# Fitting a small helical binder to ATP synthase subunit delta

This site on the delta subunit of bacterial ATP synthase poses a mixed chemical problem. Its helices and loops place greasy side chains beside charged ones, so a binder must cover the first kind without leaving the second short of water or a polar partner.

The target sequence: MTNPVTRRYASALSELATEASCFDNVVADLRGMAALLNESPALKTTLTNPGFMRDERKAVLGAVVDKGGLHAISRNFLFLLVDNNRMGVFTEILSSLEALYDEQTGRVRAEVTSASPLDDAALEQLKTHLLSVTGKKEVILETQVDPELIGGIVTRVGDLVFDGSIQTQLRLIRQKLLNQETPAEA

The starting binder, a 68-residue minibinder that meets the target with two helices: SSEESEEEMKEKRKRKLREFKEKLERLIEELDEEIAQGDGEGNEMRKILKEALIDVIEKVEEELEELD

A model of the two together, with the target as the first chain:
């Protein structure tokens, strides 16, 4: 559930980044920060835990941002979050920002679960199908493998679920055969 | 007196900086454990973070020397 504070932070940042023509850079920078926090629980704790004073958290953040070469808008935004004790909701803010970014660029994210890794040909066919169904300009596939999945591919786009299971495919084939019961003349 | 207050504030700052340095050193120890158990690209990010934390420690040490 997105609270109004996280939406306001994301909205304000999206407007500033769009006006400055750096929305791509800002999203990339904040994704990089999210990845770093996931890779280092120690850093995450430092920036969110009151065991470090605000000035101390800003010093650590400053060093990290300087090493990463983040865009000035990204850097200033992260400092603002520390100043307002909002680093704890950074992930929610980033999710809201990504939704605004996707809306602006005509993109949609699809979560794809399969029993085994999909090759490039299968991924491209899936992208083409999803573009046709959603009417969007671009589809970003986020793939995962679930060996316990019984056959096929399950794709989730927002609230929509596309189930390409064997059972669904057999039913579609049966429907096609029923629609073509009239014998073709040889 | 004002002289004692100034010396008292200076000692407070030194104590705060030493505590911060100790926290940073513990953070680096935790980070080293993460590096020992991690791999490839994740460790590249962690090593850059470690360099950043060492830079902070150096700045703290410089400030401590100025207060001595």
């Amino acid at each position: 559930m997105t609270n109004p504070v996280t939406r306001r932070y994301a909205s304000a940042l999206s407007e500033l980044a769009t006006e400055a023509s750096c929305f791509d850079n800002v999203v990339a920078d904040l994704r990089g920060m999210a990845a770093l926090l996931n890779e280092s629980p120690a850093l995450k704790t430092t920036l969110t835990n009151p065991g470090f004073m605000r000035d101390e958290r800003k010093a650590v953040l400053g060093a990290v941002v300087d090493k990463g070469g983040l865009h000035a808008i990204s850097r200033n935004f992260l400092f603002l979050l520390v100043d307002n004790n909002r680093m704890g909701v950074f992930t929610e803010i980033l999710s809201s920002l990504e939704a605004l970014y996707d809306e602006q660029t005509g993109r949609v994210r699809a979560e794809v679960t399969s029993a085994s890794p999909l090759d490039d040909a299968a991924l491209e066919q899936l992208k083409t199908h999803l573009l046709s169904v959603t009417g969007k300009k671009e589809v970003i596939l986020e793939t995962q493998v679930d060996p316990e999945l019984i056959g096929g591919i399950v794709t989730r786009v927002g609230d929509l679920v596309f189930d390409g299971s064997i059972q669904t495919q057999l039913r579609l084939i049966r429907q096609k055969l029923l629609n073509q019961e009239t014998p073709a003349e040889a | 007196s004002s002289e004692e207050s100034e010396e008292e504030m200076k000692e407070k700052r030194k104590r705060k900086l030493r505590e911060f340095k100790e926290k940073l050193e513990r953070l680096i120890e935790e980070l080293d454990e993460e590096i020992a158990q991690g791999d490839g690209e994740g460790n590249e990010m962690r090593k850059i973070l470690k360099e950043a934390l060492i830079d902070v420690i150096e700045k703290v040490e410089e400030e401590l020397e100025e207060l001595d």

All structures here are computed rather than measured, and each effect reflects how favorable the predicted interface looks. Mutations are always in the binder.

## Round 1

What follows from changing glutamate 30 to lysine, arginine 46 to proline and alanine 52 to glutamate? Glu30 rests on target Ala42, Arg46 forms a salt bridge and backbone hydrogen bond with target Glu39, and Ala52 sits against target Ala63 and Lys67.

The variant scores below the starting design and has no reliable placement on the target. Proline cannot form that salt bridge and tends to break helices, making it one plausible culprit.

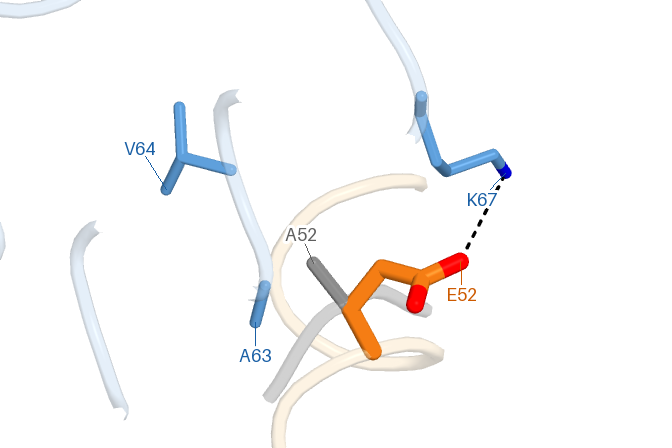
Alanine 52 to glutamate near target Ala63, Val64 and Lys67, with the old side chain gray, the new one orange and the target blue. The close-ups each come from a single predicted structure, whose polar contacts are dashed; the text goes by what most predictions agree on, which may be fewer bonds.

## Round 2

How does the binder fare with phenylalanine 20 to leucine, leucine 27 to phenylalanine and glutamate 34 to methionine? Phe20 covers target Phe52, Glu56, Ala59 and Val60. Leu27 meets target Ala42 and Thr46, while Glu34 hydrogen-bonds to target Ser40 and the Ala42 backbone.

Predicted binding is reduced, and the binder's position is uncertain. Methionine cannot replace the carboxylate's hydrogen bonds, though either change in side-chain size could also matter.

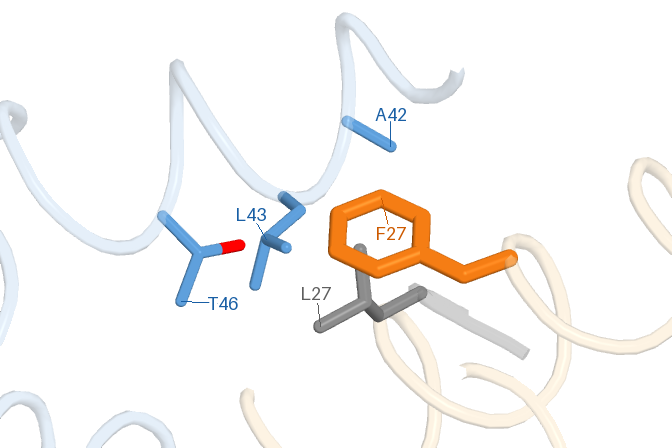
Leucine 27 to phenylalanine beside target Ala42, Leu43 and Thr46.

## Round 3

What is the effect of lysine 23 to tryptophan, methionine 45 to phenylalanine and glutamate 51 to glutamine? Lys23 pairs with target Glu56, lies against target Phe52 and hydrogen-bonds to the target's Gly51 backbone. Met45 contacts target Ala35 and Leu36, and Glu51 grazes target Lys67.

The combination is predicted to impair binding, leaving no trustworthy arrangement to inspect. Losing the lysine's positive charge beside target Glu56 may contribute.

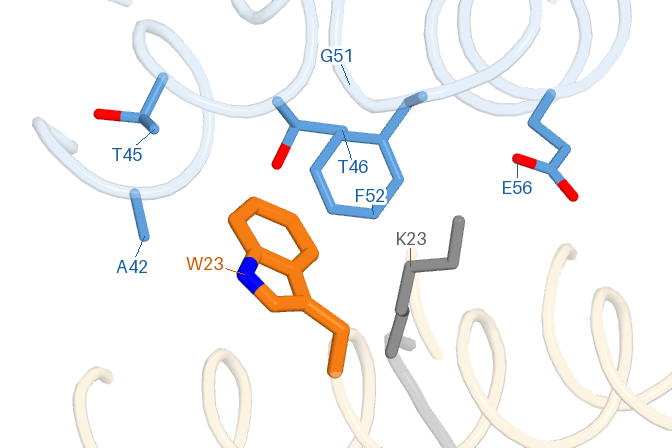
Lysine 23 to tryptophan with target Gly51, Phe52 and Glu56.

## Round 4

What happens with phenylalanine 20 to tyrosine, glutamate 30 to methionine and glutamate 51 to aspartate? Phe20 fills the patch around target Phe52 and Val60, Glu30 touches target Ala42, and Glu51 just reaches target Lys67.

This design scores below the start, with no dependable binding position. Tyrosine's hydroxyl may suit the largely nonpolar patch poorly, but its effect cannot be separated from the others.

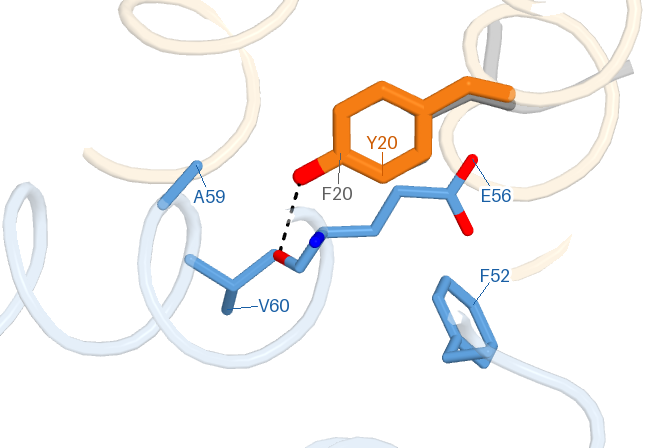
Phenylalanine 20 to tyrosine among target Phe52, Glu56, Ala59 and Val60.

## Round 5

Where do glutamate 34 to aspartate, leucine 49 to tyrosine and valine 56 to alanine lead? Glu34 bonds to target Ser40 and Ala42, Leu49 nestles against target Leu36 and Leu43, and Val56 meets target Ala59.

Predicted binding is reduced, and no convincing complex emerges. Aspartate may fall short of the hydrogen-bond partners, tyrosine may crowd the leucines, and alanine offers less surface for packing.

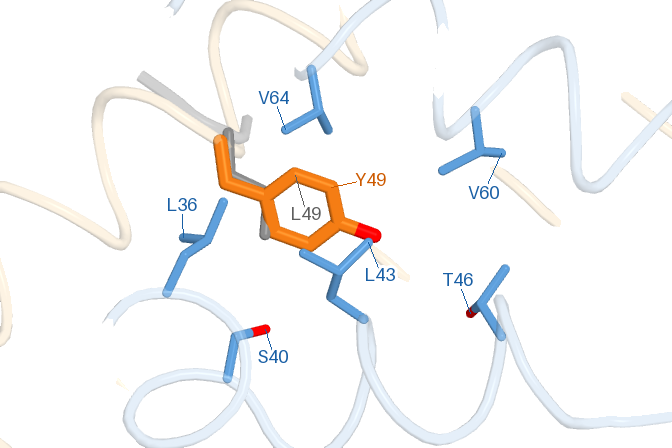
Leucine 49 to tyrosine near target Leu36, Leu43, Val60 and Val64.

## Round 6

What does leucine 31 to isoleucine do alone? Leu31, on the first helix, only brushes target Ser40.

It scores far above the start and becomes the best design so far. Ile31 lightly touches target Ser40 and Ala42, while binder Val56 loses contact with target Ala59. These shifts do not explain so large a gain. Branching closer to the backbone might help seat the helices.

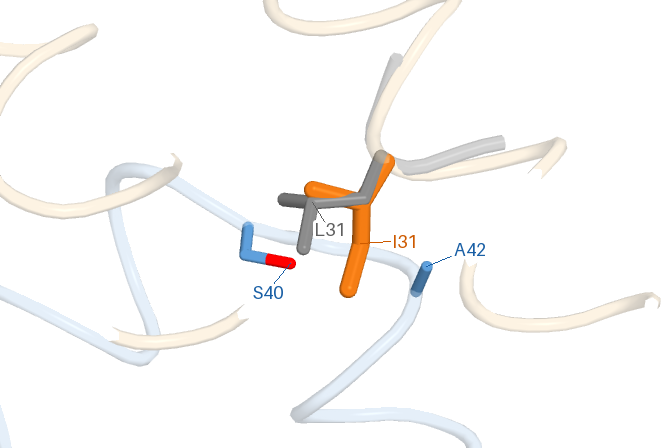
Leucine 31 to isoleucine beside target Ser40 and Ala42.

## Round 7

With Ile31 carried forward, what comes of phenylalanine 20 to glutamine, leucine 27 to alanine and aspartate 55 to glutamate? Phe20 and Leu27 cover the target around Val60 and Ala42, respectively, and Asp55 forms a salt bridge with target Lys67.

Predicted binding is greatly reduced, and the binder cannot be placed with confidence. Giving up two hydrophobic side chains probably costs more than lengthening an acid.

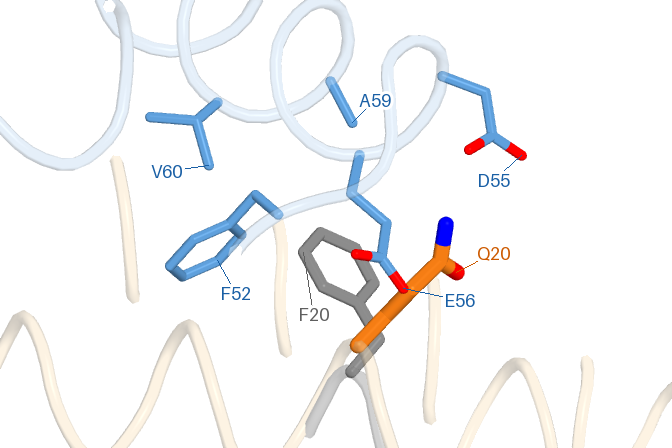
Phenylalanine 20 to glutamine, overlaid on the earlier pose, with target Phe52, Glu56, Ala59 and Val60.

## Round 8

How do phenylalanine 20 to valine, glutamate 34 to aspartate and aspartate 55 to lysine play out? Phe20 spans the target's Phe52 patch, Glu34 bonds to target Ser40 and Ala42, and Asp55 pairs with target Lys67.

The variant scores far below the best design so far, and its docking is unresolved. Lys55 would face a like charge, and both shorter side chains may fail to reach their partners.

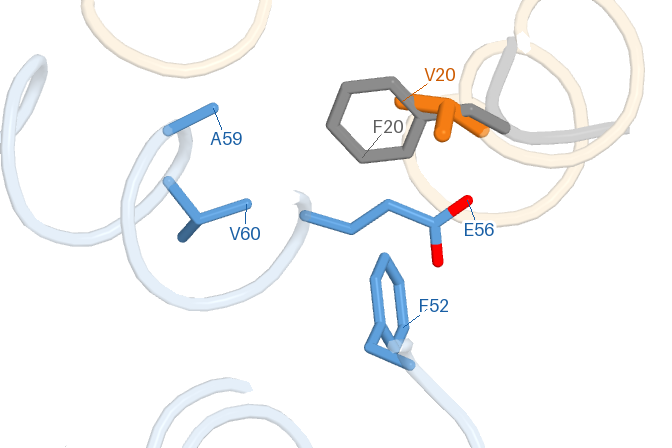
Phenylalanine 20 to valine, overlaid on the earlier pose, with target Phe52, Glu56, Ala59 and Val60.

## Round 9

What results from lysine 23 to asparagine, glutamate 30 to tryptophan and alanine 52 to tryptophan? Lys23 engages target Gly51, Phe52 and Glu56, Glu30 leans on target Ala42, and Ala52 lies against target Ala63 and Lys67.

Together they are predicted to impair binding severely, with no credible fit to the target. Asparagine lacks lysine's reach and charge, and tryptophan may be too bulky where an alanine sits.

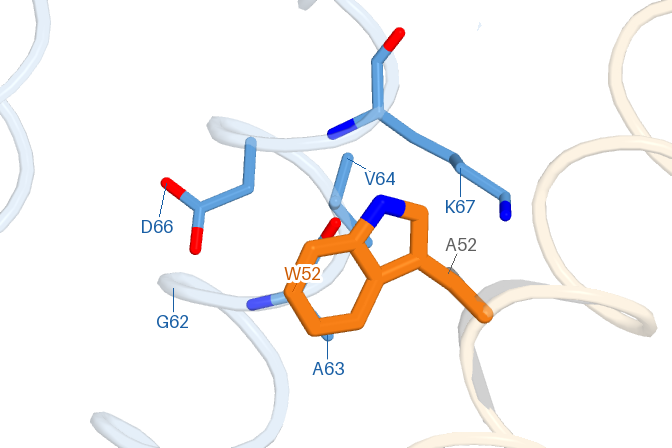
Alanine 52 to tryptophan, overlaid on the earlier pose, with target Ala63, Val64 and Lys67.

## Round 10

What about lysine 23 to arginine, leucine 24 to tyrosine and alanine 52 to isoleucine? Lys23 bridges to target Glu56, Leu24 skims target Phe52 and Val60, and Ala52 adjoins target Ala63 and Lys67.

Predicted binding falls sharply, and the geometry of the complex is unclear. Arginine keeps the charge, but all three side chains grow, so crowding is a reasonable guess.

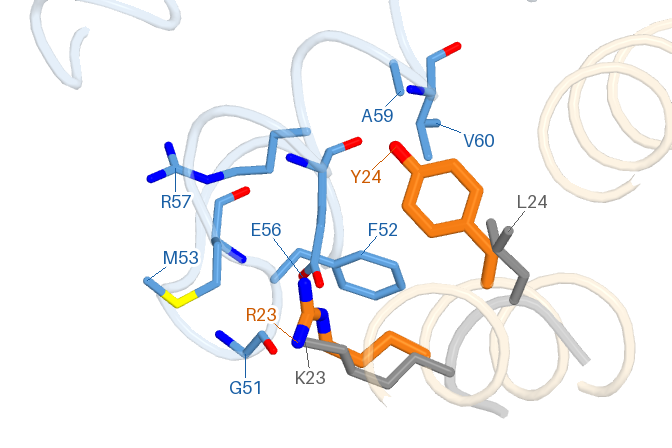
Lysine 23 to arginine and leucine 24 to tyrosine, overlaid on the earlier pose, near target Phe52, Glu56 and Val60.

## Round 11

How does glutamate 3 to asparagine affect the design? Glu3, near the start of the first helix, has no lasting contact with the target.

Predicted binding is essentially unchanged, and the mutation is not kept. Asn3 makes no lasting contact either, which probably explains why the lost charge matters little.

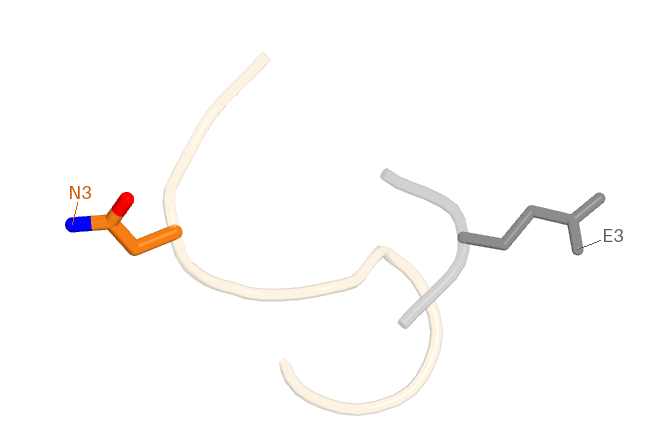
Glutamate 3 to asparagine, with the old binder overlaid on the new pose and no target residue close enough to draw.

## Round 12

What follows from glutamate 30 to glutamine, methionine 45 to leucine and isoleucine 48 to phenylalanine? Glu30 contacts target Ala42, Met45 lies along target Ala35, Leu36 and Glu39, and Ile48 rests on target Lys67.

The trio is predicted to improve binding and joins Ile31 in the best design so far. Gln30 and Leu45 keep their predecessors' partners, while Phe48 reaches target Leu36, Val64, Lys67 and Gly68. Binder Glu51 now packs against target Lys67, and binder Leu49 lets go of target Leu36. The ring's wider coverage is a likely source of the gain, though it is not tested alone.

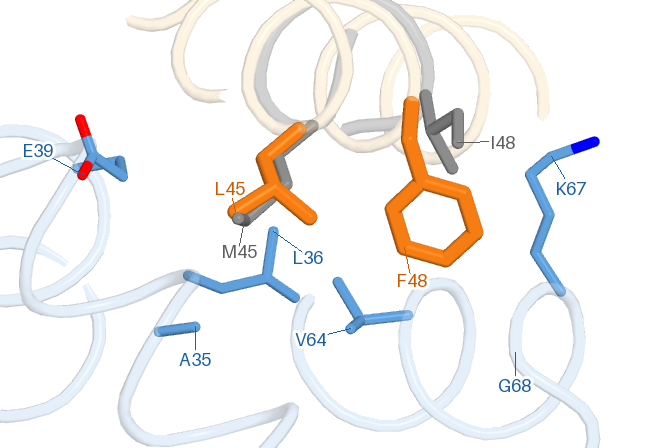
Methionine 45 to leucine and isoleucine 48 to phenylalanine with target Ala35, Leu36, Glu39, Val64, Lys67 and Gly68.

## Round 13

What does glutamate 34 to glutamine do by itself? Glu34 packs against target Ser40 and hydrogen-bonds to both it and the target's Ala42 backbone.

The variant scores below the best design so far. Gln34 loses those bonds and only grazes target Glu39, Ser40 and Pro41. Binder Gln30 leaves target Ala42, although Leu27 gains target Phe52. Since glutamine is about as long as glutamate, the charged carboxylate seems to matter as a hydrogen-bond acceptor.

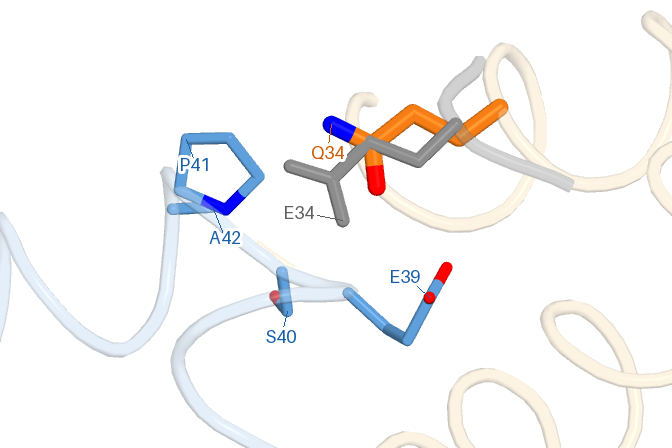
Glutamate 34 to glutamine beside target Glu39, Ser40, Pro41 and Ala42.

## Round 14

How does the design respond to leucine 27 to isoleucine, phenylalanine 48 to histidine and glutamate 51 to aspartate? Leu27 contacts target Ala42 and Thr46, Phe48 covers target Leu36, Val64, Lys67 and Gly68, and Glu51 lies against target Lys67.

Predicted binding is much reduced. His48 and Asp51 merely brush target Lys67. Ile27 keeps target Thr46 but trades Ala42 for Phe52, and binder Gln30 also loses target Ala42. Smaller, more polar histidine probably covers the hydrophobic patch poorly, though all three mutations may contribute.

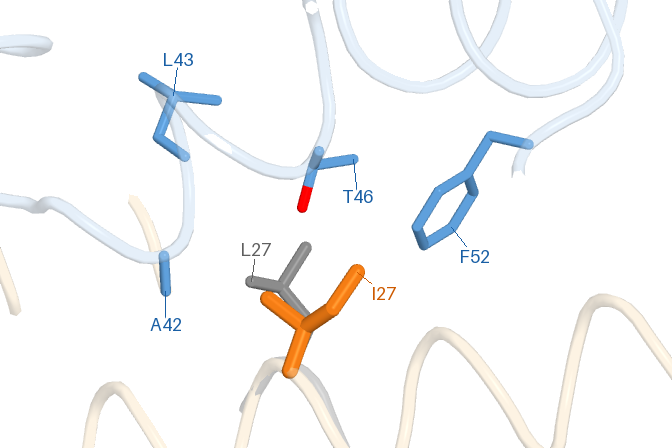
Leucine 27 to isoleucine near target Ala42, Leu43, Thr46 and Phe52.

## Round 15

What comes of lysine 10 to arginine, glutamate 22 to alanine and leucine 53 to valine? Lys10 and Glu22 have no steady partner on the target, while Leu53 touches target Val60.

This variant scores above the best design so far, and all three mutations are kept. None of the new side chains contacts the target consistently, so the contacts do not account for the gain. Alanine's preference for helices could help stabilize the binder.

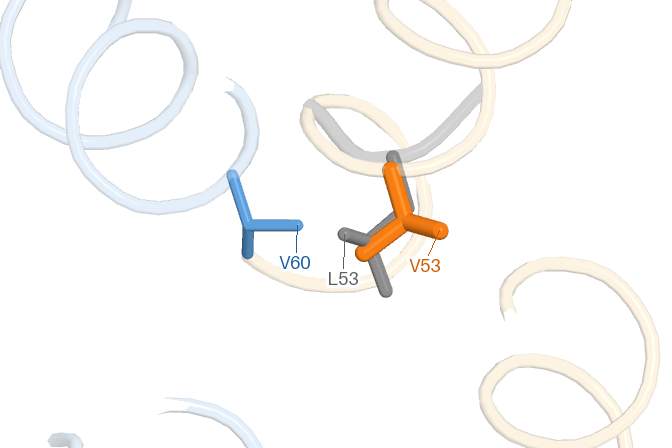
Leucine 53 to valine near target Val60.

## What this target wants from a binder

The best design overall combines the mutations of rounds 6, 12 and 15. It scores far above the start and has a confidently predicted interface.

Its sequence: SSEESEEEMREKRKRKLREFKAKLERLIEQIDEEIAQGDGEGNELRKFLKEAVIDVIEKVEEELEELD

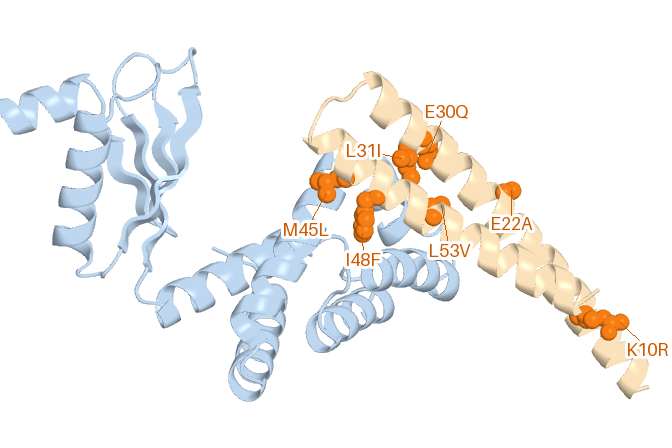
The final complex, with the target pale blue, the binder pale orange and side chains that differ from the start as orange spheres.

The predictions favor a hydrophobic center. Binder Phe20 covers the target's Phe52 and Val60 patch, and Phe48 covers its Leu36 and Val64 patch. Medium-sized aliphatic residues at 27, 45, 49 and 56 fill in around them, with small Ala52 close against the target helix. Isoleucine is favored over leucine at 31 despite its light contact.

Around this center, the predictions favor matched polar partners: Lys23 for target Glu56, Arg46 for target Glu39, Asp55 for target Lys67, and the Glu34 carboxylate for target Ser40 and the Ala42 backbone.

The clearest change to avoid is neutralizing Glu34 to glutamine. Replacing Phe20 or Lys23, enlarging Ala52 and putting histidine at 48 also accompany poorer predicted binding, but these cautions are less certain because each is tried only alongside other mutations.